# Mutating a minibinder against a biotin carboxyl carrier protein

The target was the biotin carboxyl carrier protein subunit of acetyl-CoA carboxylase from Candidatus Bathyarchaeota.

Target sequence: MSGKVRRFRITINGRSYDVEVVEIGESEKSSVKVSTSTTPIPKIEKPSEKKPLDKGVVTSPLPGKVLSVKVKVGDNIKRGDCLIVLDSMKMENEILAPKSGVVKEIKVSVGSSVNTGDPLMVIE

Starting minibinder, 91 residues: SSEESEERMVEAIVEFLMELRREYREEMEESGMPLVINLDIYSEEGDALSIAMKIAKKLLKRGARVRMRMIDENEYELLIKFYPGGEEEEQ

In silico complex, binder last:
């Protein structure tokens, strides 16, 4: 009987592995098996294209404090570029560009406190 | 039950990563370089952040350096580094 299955990819020093985590059993006696494969296994394809942000607004996914802003208004940016670094949970959280575009507005500065859902910047 | 299942999954992933750390310990010590792991977490079920945060918190307690990259609500990457001797901080 199959349980809940989660798939993710691990890259170790430049080598990629597909990892599958399977919950075995039901609520009473559950255990989890981790398996790895050096060859790709079928899984939900990681989209290279993500759902665009509404109106190009980049929001904070969690509460934190802005440590740095890596871009300025007018910059051309590409998907995956680091935009803002937040401090949350005593670690750095990089907010990456979800799409390519031009920075239209930056709504925060270094030292700003933000909450989940707060707008950080606008990209066109 | 869903929270219990998620926690068990998180624990299993963390223990797997700690096992990888042990397997690479000699290589890290010989090279002087950290073990670098990039863990991609993708989910459309609304739990990607919860899973990522729980994994990150447990790894930080284990002496890893962790940086999270957040693209959108469904996709998180953990950039994990284990340094030679990093877990000796408590001793």
């Amino acid at each position: 009987m199959s349980g809940k299955v989660r798939r993710f990819r691990i890259t170790i020093n430049g080598r990629s592995y597909d990892v599958e985590v399977v919950e075995i059993g039901e609520s009473e006696k559950s255990s989890v098996k981790v398996s790895t494969s050096t060859t790709p296994i079928p899984k939900i394809e990681k989209p290279s294209e993500k759902k665009p942000l509404d109106k190009g607004v980049v929001t904070s996914p969690l509460p934190g404090k802005v440590l740095s802003v890596k871009v300025k208004v007018g910059d051309n940016i590409k998907r995956g570029d680091c935009l803002i670094v937040l401090d949350s949970m005593k670690m750095e959280n990089e907010i990456l560009a979800p799409k390519s575009g031009v920075v239209k507005e930056i709504k925060v500065s270094v030292g700003s406190s933000v909450n989940t859902g707060d707008p950080l910047m606008v990209i066109e | 039950s869903s929270e219990e299942s998620e926690e068990r999954m998180v624990e299993a992933i963390v223990e797997f990563l700690m096992e990888l750390r042990r397997e690479y310990r000699e290589e890290m010590e010989e090279s002087g370089m950290p073990l670098v792991i990039n863990l991609d977490i993708y989910s459309e079920e609304g739990d990607a952040l919860s899973i990522a945060m729980k994994i990150a918190k447990k790894l930080l307690k284990r002496g890893a350096r962790v940086r999270m990259r957040m693209i959108d609500e469904n996709e998180y990457e953990l950039l994990i580094k284990f340094y030679p001797g990093g877990e000796e901080e408590e001793q």

All structures and outcomes here were computed predictions, and none was tested by experiment.

## M70R

The M70R mutant came out behind the starting design in the prediction. On the binder's second strand, M70 had rested against target P61 and I95, with backbone hydrogen bonds to target E94 and L96. With arginine, the binder could not be placed reliably, possibly because a charge suited this nonpolar patch poorly. The starting design remained the template, the best design so far and the basis for the next mutant.

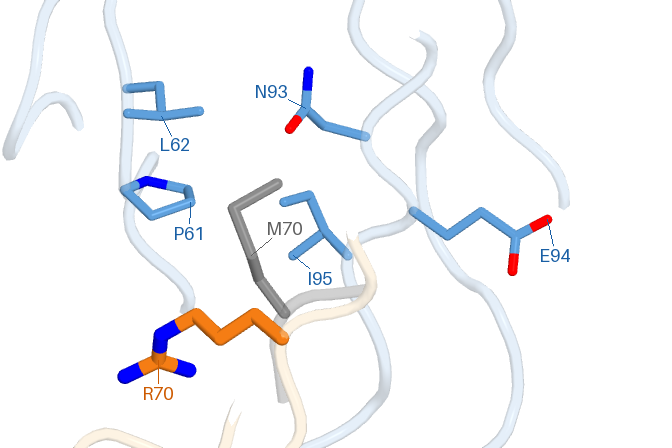
M70R near target P61, L62 and I95, with the old side chain in gray, the new one in orange and target residues in blue. Each close-up shows one of several predicted models, with close polar atoms joined by dashes; a bond that most other predictions lack is treated as absent in the text.

## E45Y

E45Y had a positive predicted effect. In a binder loop, the glutamate had formed salt bridges with target K4 and R6. Tyrosine instead lay along target K4, V5 and R6 and hydrogen-bonded to the backbone of V5. Lysine and arginine have long hydrocarbon stems, and covering them with a ring may have helped. This mutant became the template.

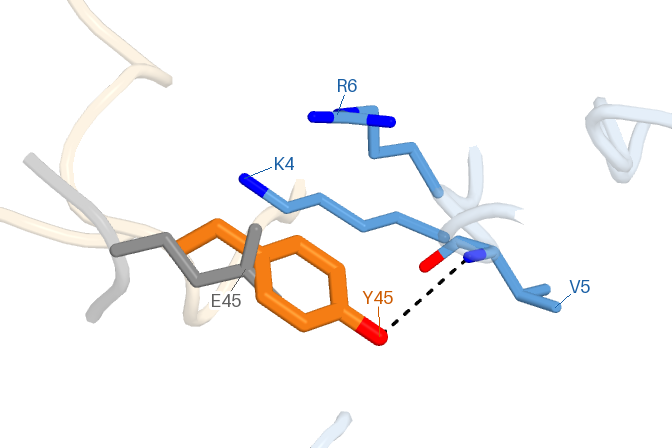
E45Y beside target K4, V5 and R6.

## S5V/E44Y/M53V

Together, S5V/E44Y/M53V came out ahead in the prediction. On the binder's first helix, V5 kept serine's contact with target E23 and added S30. Loop residue Y44 met target P47, where glutamate had met I44. On the second helix, V53 still touched target M89 but no longer reached L62. No single mutation could be credited, and all three were carried forward.

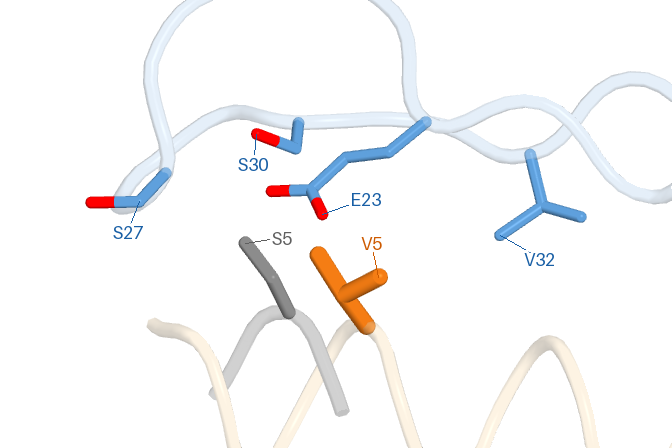
S5V with target E23, S27, S30 and V32.

## M70I

The predicted effect of M70I was positive. Isoleucine kept the contacts with target P61 and I95 and the backbone bonds to E94 and L96, while giving up methionine's contacts with L62 and N93. Elsewhere, binder E75 gained a salt bridge to target R79. Beta-branched side chains favor strands, so isoleucine may have steadied the pairing while still covering the nonpolar patch. It joined the template.

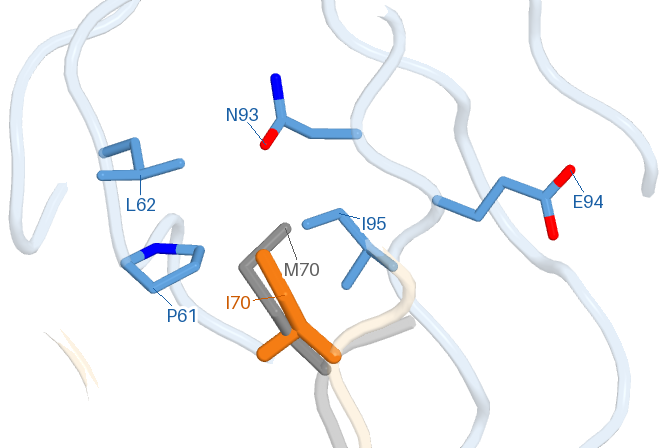
M70I among target P61, L62, N93, E94 and I95.

## N38V

N38V left the prediction essentially unchanged. This position on the binder's first strand held target T11 through a backbone hydrogen bond, which valine made just as asparagine had. The side chain seemed to matter little, and the template kept N38.

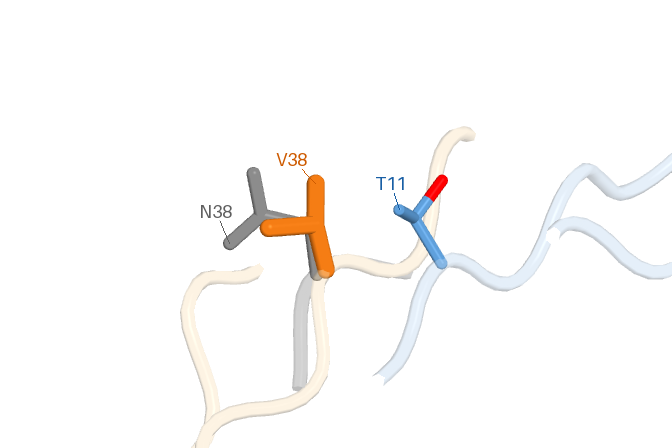
N38V next to target T11.

## I37Q

With I37Q, the binder fell behind in the prediction. Isoleucine on the first strand had leaned against target I12, whereas glutamine met N13 instead. The binder also shifted, rearranging the contacts of its first helix. The nonpolar pairing with target I12 may have helped hold it in position, and I37 stayed.

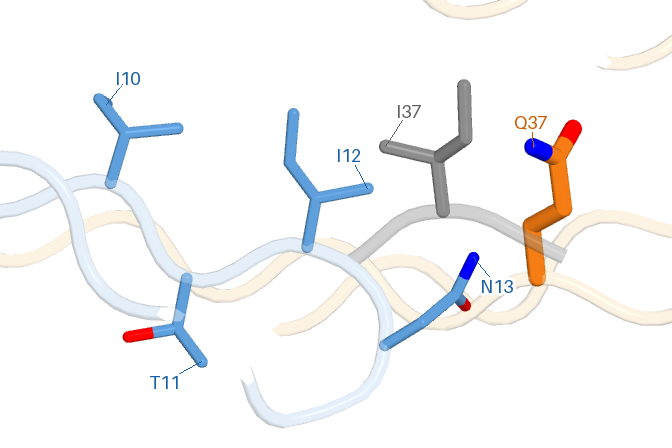
I37Q alongside target I10, T11, I12 and N13.

## Y42D

Y42D had a negative predicted effect. Aspartate preserved both the backbone bond and the side-chain contact that this first-strand position made with target R7, so the local contacts did not explain the result. Farther away, binder M9 lost target F8, and binder F16 and L20 lost target Y17. The mutation was dropped.

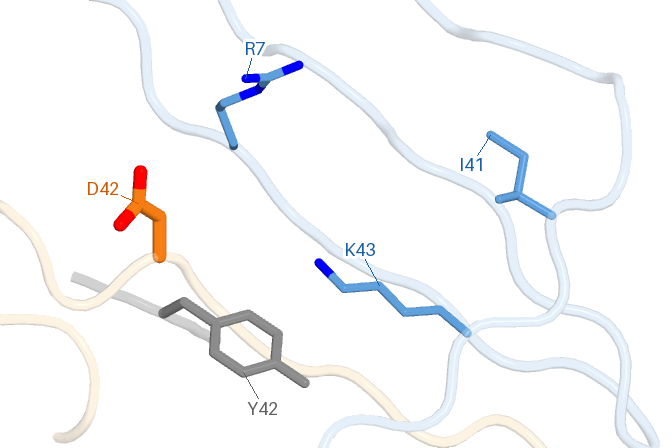
Y42D with target R7, I41 and K43.

## L39R/Y42R/I51M

The L39R/Y42R/I51M mutant finished behind the template in the prediction. On the first strand, R39 kept leucine's contact with target F8 but lost I10. Binder R42 lost the backbone bond to target R7, touched I44 and sat near the positive charge of R9. On the second helix, M51 met target R6 in place of F8. Charge repulsion and weaker strand pairing were plausible causes, though neither was isolated, and none of the mutations was kept.

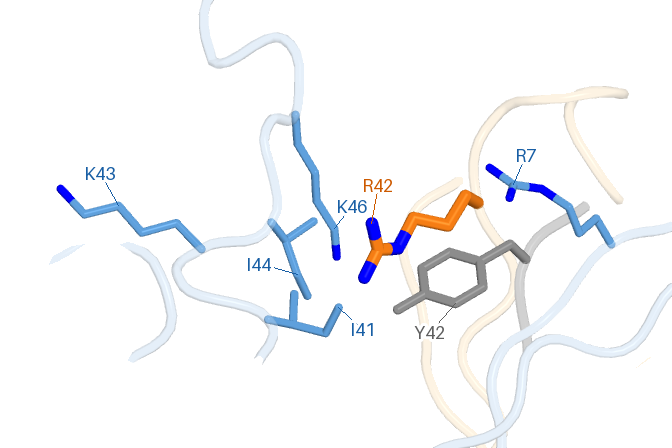
Y42R near target R7, K43, I44 and K46.

## Y24H/Y44E/I70M

For Y24H/Y44E/I70M, the predicted effect was negative. On the first helix, H24 still touched target I12 but lacked tyrosine's contact with N13 and hydrogen bond to R15. Binder Y44 had settled against target I44 in the template, while glutamate found no lasting partner. M70 made the same contacts as isoleucine, although the salt bridge from binder E75 to target R79 disappeared. Undoing M70I probably contributed, and the template stood.

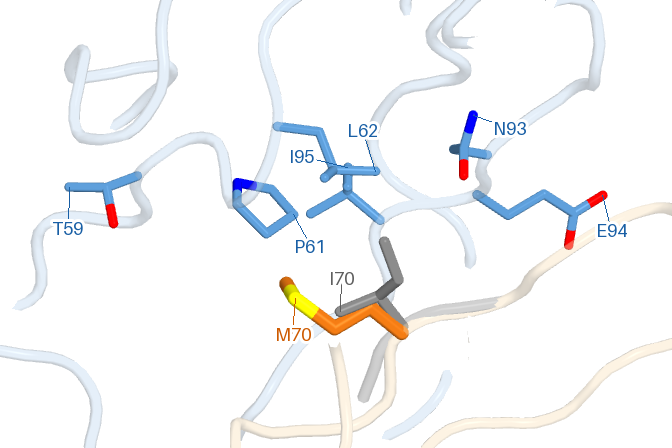
I70M surrounded by target T59, P61, L62, N93, E94 and I95.

## I13F/Y24M/R69K

I13F/Y24M/R69K came out far behind in the prediction. On the first helix, F13 added target V19 and V21 to the existing contact with F8, but M24 lost tyrosine's hold on target I12, N13 and R15. On the second strand, K69 still touched target E94, without arginine's salt bridge or its contact with L96. Either loss could have outweighed the added packing, and the set was discarded.

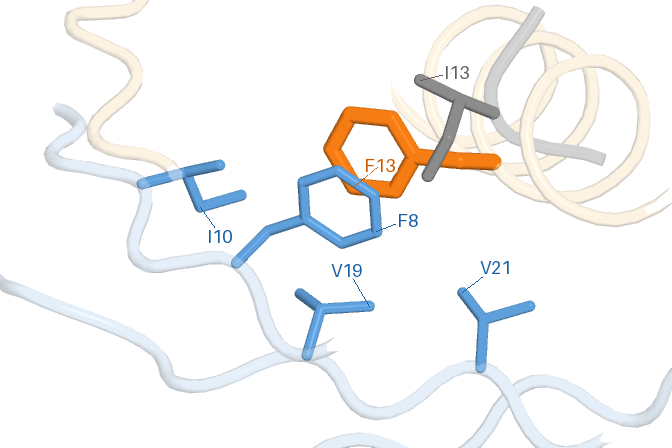
I13F facing target F8, I10, V19 and V21.

## I70A

The I70A mutation had a negative predicted effect. Alanine still reached target P61 but lost I95 and the backbone bond to L96. Taken with arginine and methionine, this suggested that binder position 70 was best served by a branched nonpolar side chain large enough to span the patch. I70 remained.

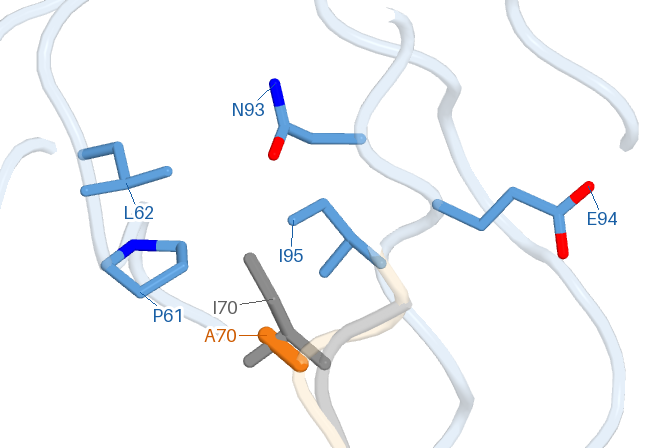
I70A with target P61, L62, N93, E94 and I95.

## S1N/S43W/E75Y

The predicted effect of S1N/S43W/E75Y was strongly negative. At the binder's N terminus, serine had only grazed target E28, and asparagine made no persistent contact. Loop residue W43 kept target R6 and added F8. On the third strand, Y75 exchanged the salt bridge with target R79 for contact with P47. Bulk in the loop or the lost charge pair might have been responsible, and the template was unchanged.

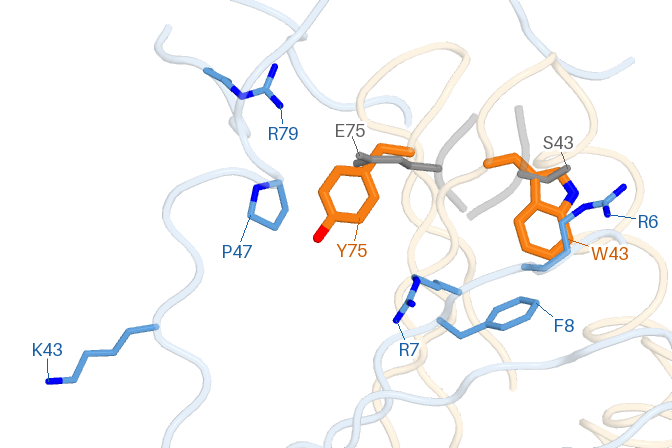
S43W and E75Y with target R6, F8, P47 and R79.

## I13L/N38Y/Y45E

I13L/N38Y/Y45E came out about level with the template in the prediction. Binder L13 touched target F8 as isoleucine had, and Y38 added side-chain contact to its backbone bond with target T11. Binder E45 traded tyrosine's packing and hydrogen bond for the original salt bridges to target K4 and R6. Since E45Y alone had helped, the other changes may have offset its reversal. None was adopted.

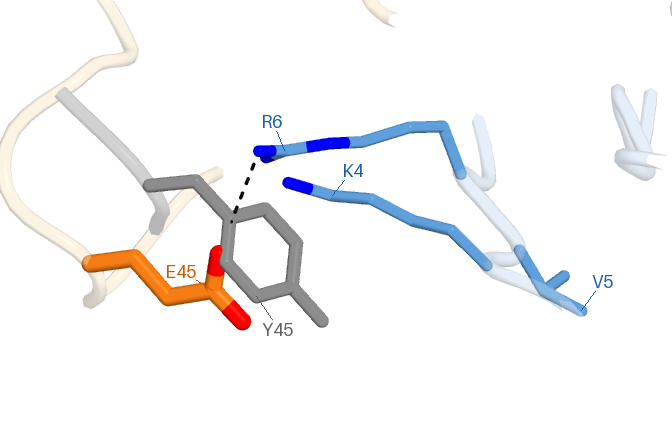
Y45E beside target K4, V5 and R6.

## F16M/V36D/I71W

F16M/V36D/I71W put the binder far ahead in the prediction. On the first helix, M16 met target V19 and T36, where phenylalanine had met I10 and Y17. On the first strand, D36 only skimmed the target, much like valine. On the second strand, W71 kept isoleucine's contact with target L96 and extended to G80.

A flexible methionine may have fitted the target's strands better, and the broad tryptophan ring may have covered more surface, but their contributions could not be separated. All three mutations entered the template.

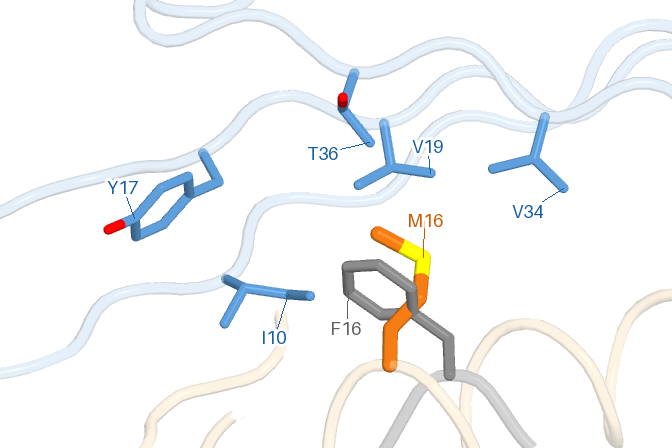
F16M among target I10, Y17, V19, V34 and T36.

## R69N

R69N had a large negative predicted effect. Arginine had stretched across target E94 and L96 and formed a salt bridge with E94, while the short, neutral asparagine hardly reached either. Both reach and charge probably mattered, consistent with lysine also losing the salt bridge in an earlier mutant. R69 was retained.

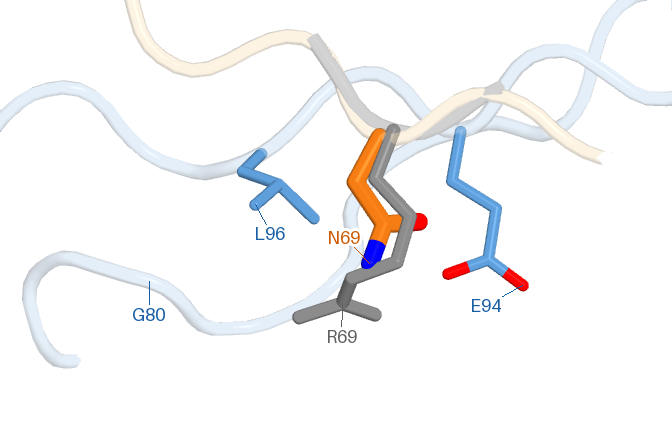
R69N near target G80, E94 and L96.

## M16L

The predicted effect of M16L was neutral. Leucine touched target I10 instead of V19 and T36, and binder L20 also gained contact with I10. This nonpolar surface apparently accommodated either aliphatic side chain, and the template kept M16.

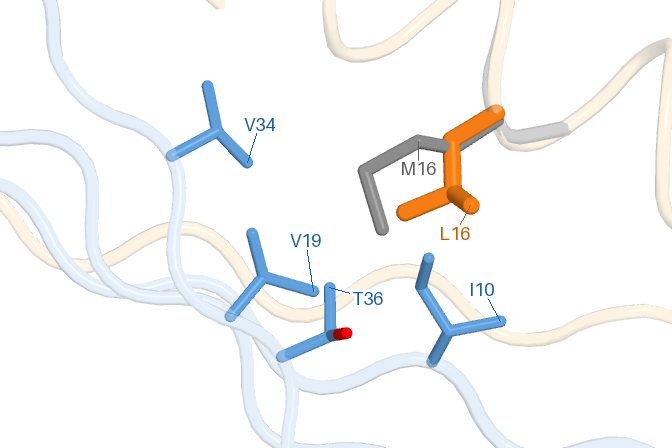
M16L with target I10, V19, V34 and T36.

## D36N/D40L/D72K

The D36N/D40L/D72K mutant landed far behind in the prediction. Binder position 36 remained at the fringe of the interface. On the first strand, L40 kept the backbone bond to target R9 but lost aspartate's side-chain contact with it. On the second strand, K72 replaced a salt bridge to target R79 with a like charge nearby. Removing acids beside these arginines was a likely cause, although no mutation was tested alone. None was kept.

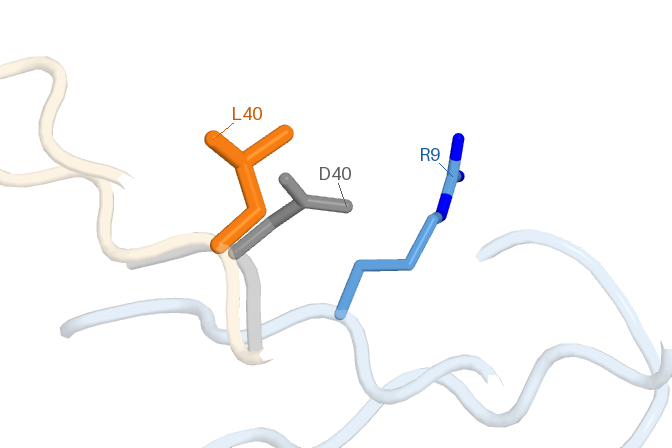
D40L next to target R9.

## The final design: S5V/F16M/V36D/E44Y/E45Y/M53V/M70I/I71W

The best design was the template established by F16M/V36D/I71W. It came out far ahead of the start in the prediction, with a confidently modelled interface.

Final sequence: SSEEVEERMVEAIVEMLMELRREYREEMEESGMPLDINLDIYSYYGDALSIAVKIAKKLLKRGARVRMRIWDENEYELLIKFYPGGEEEEQ

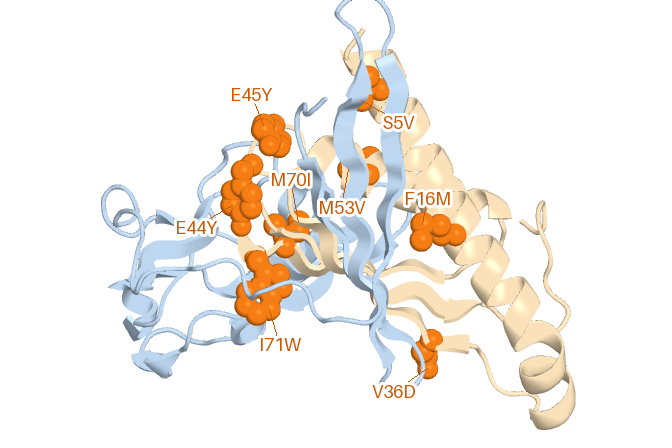
The final complex, with the target in pale blue, the binder in pale orange and side chains that differ from the start as orange spheres.

## What this target wants from a binder

The predictions favored a binder that paired with two target strands. Binder positions 38, 40 and 42 made backbone bonds to target T11, R9 and R7, while positions 68 and 70 bonded to target E92, E94 and L96.

Single mutations gave the clearest side-chain preferences: isoleucine at binder position 70 by target P61, arginine at 69 for target E94, isoleucine at 37 against target I12, and tyrosines at 42 and 45 along target K4 to R7. Position 16 accepted methionine or leucine, and position 38 was tolerant. Combined mutations gave less direct support to binder W71 over target G80 and L96, binder Y24 by target I12, and acids at 40, 72 and 75 near target R9, R79 and K46.

The predictions disfavored shortening binder R69, putting a charged or tiny residue at 70, and placing a polar one at 37. Mutants that brought positive charges near target R9 or R79 also fell behind. Added contact from a bulkier residue was no guarantee of progress, and the favored designs preserved both strand pairings and the salt bridge to target E94.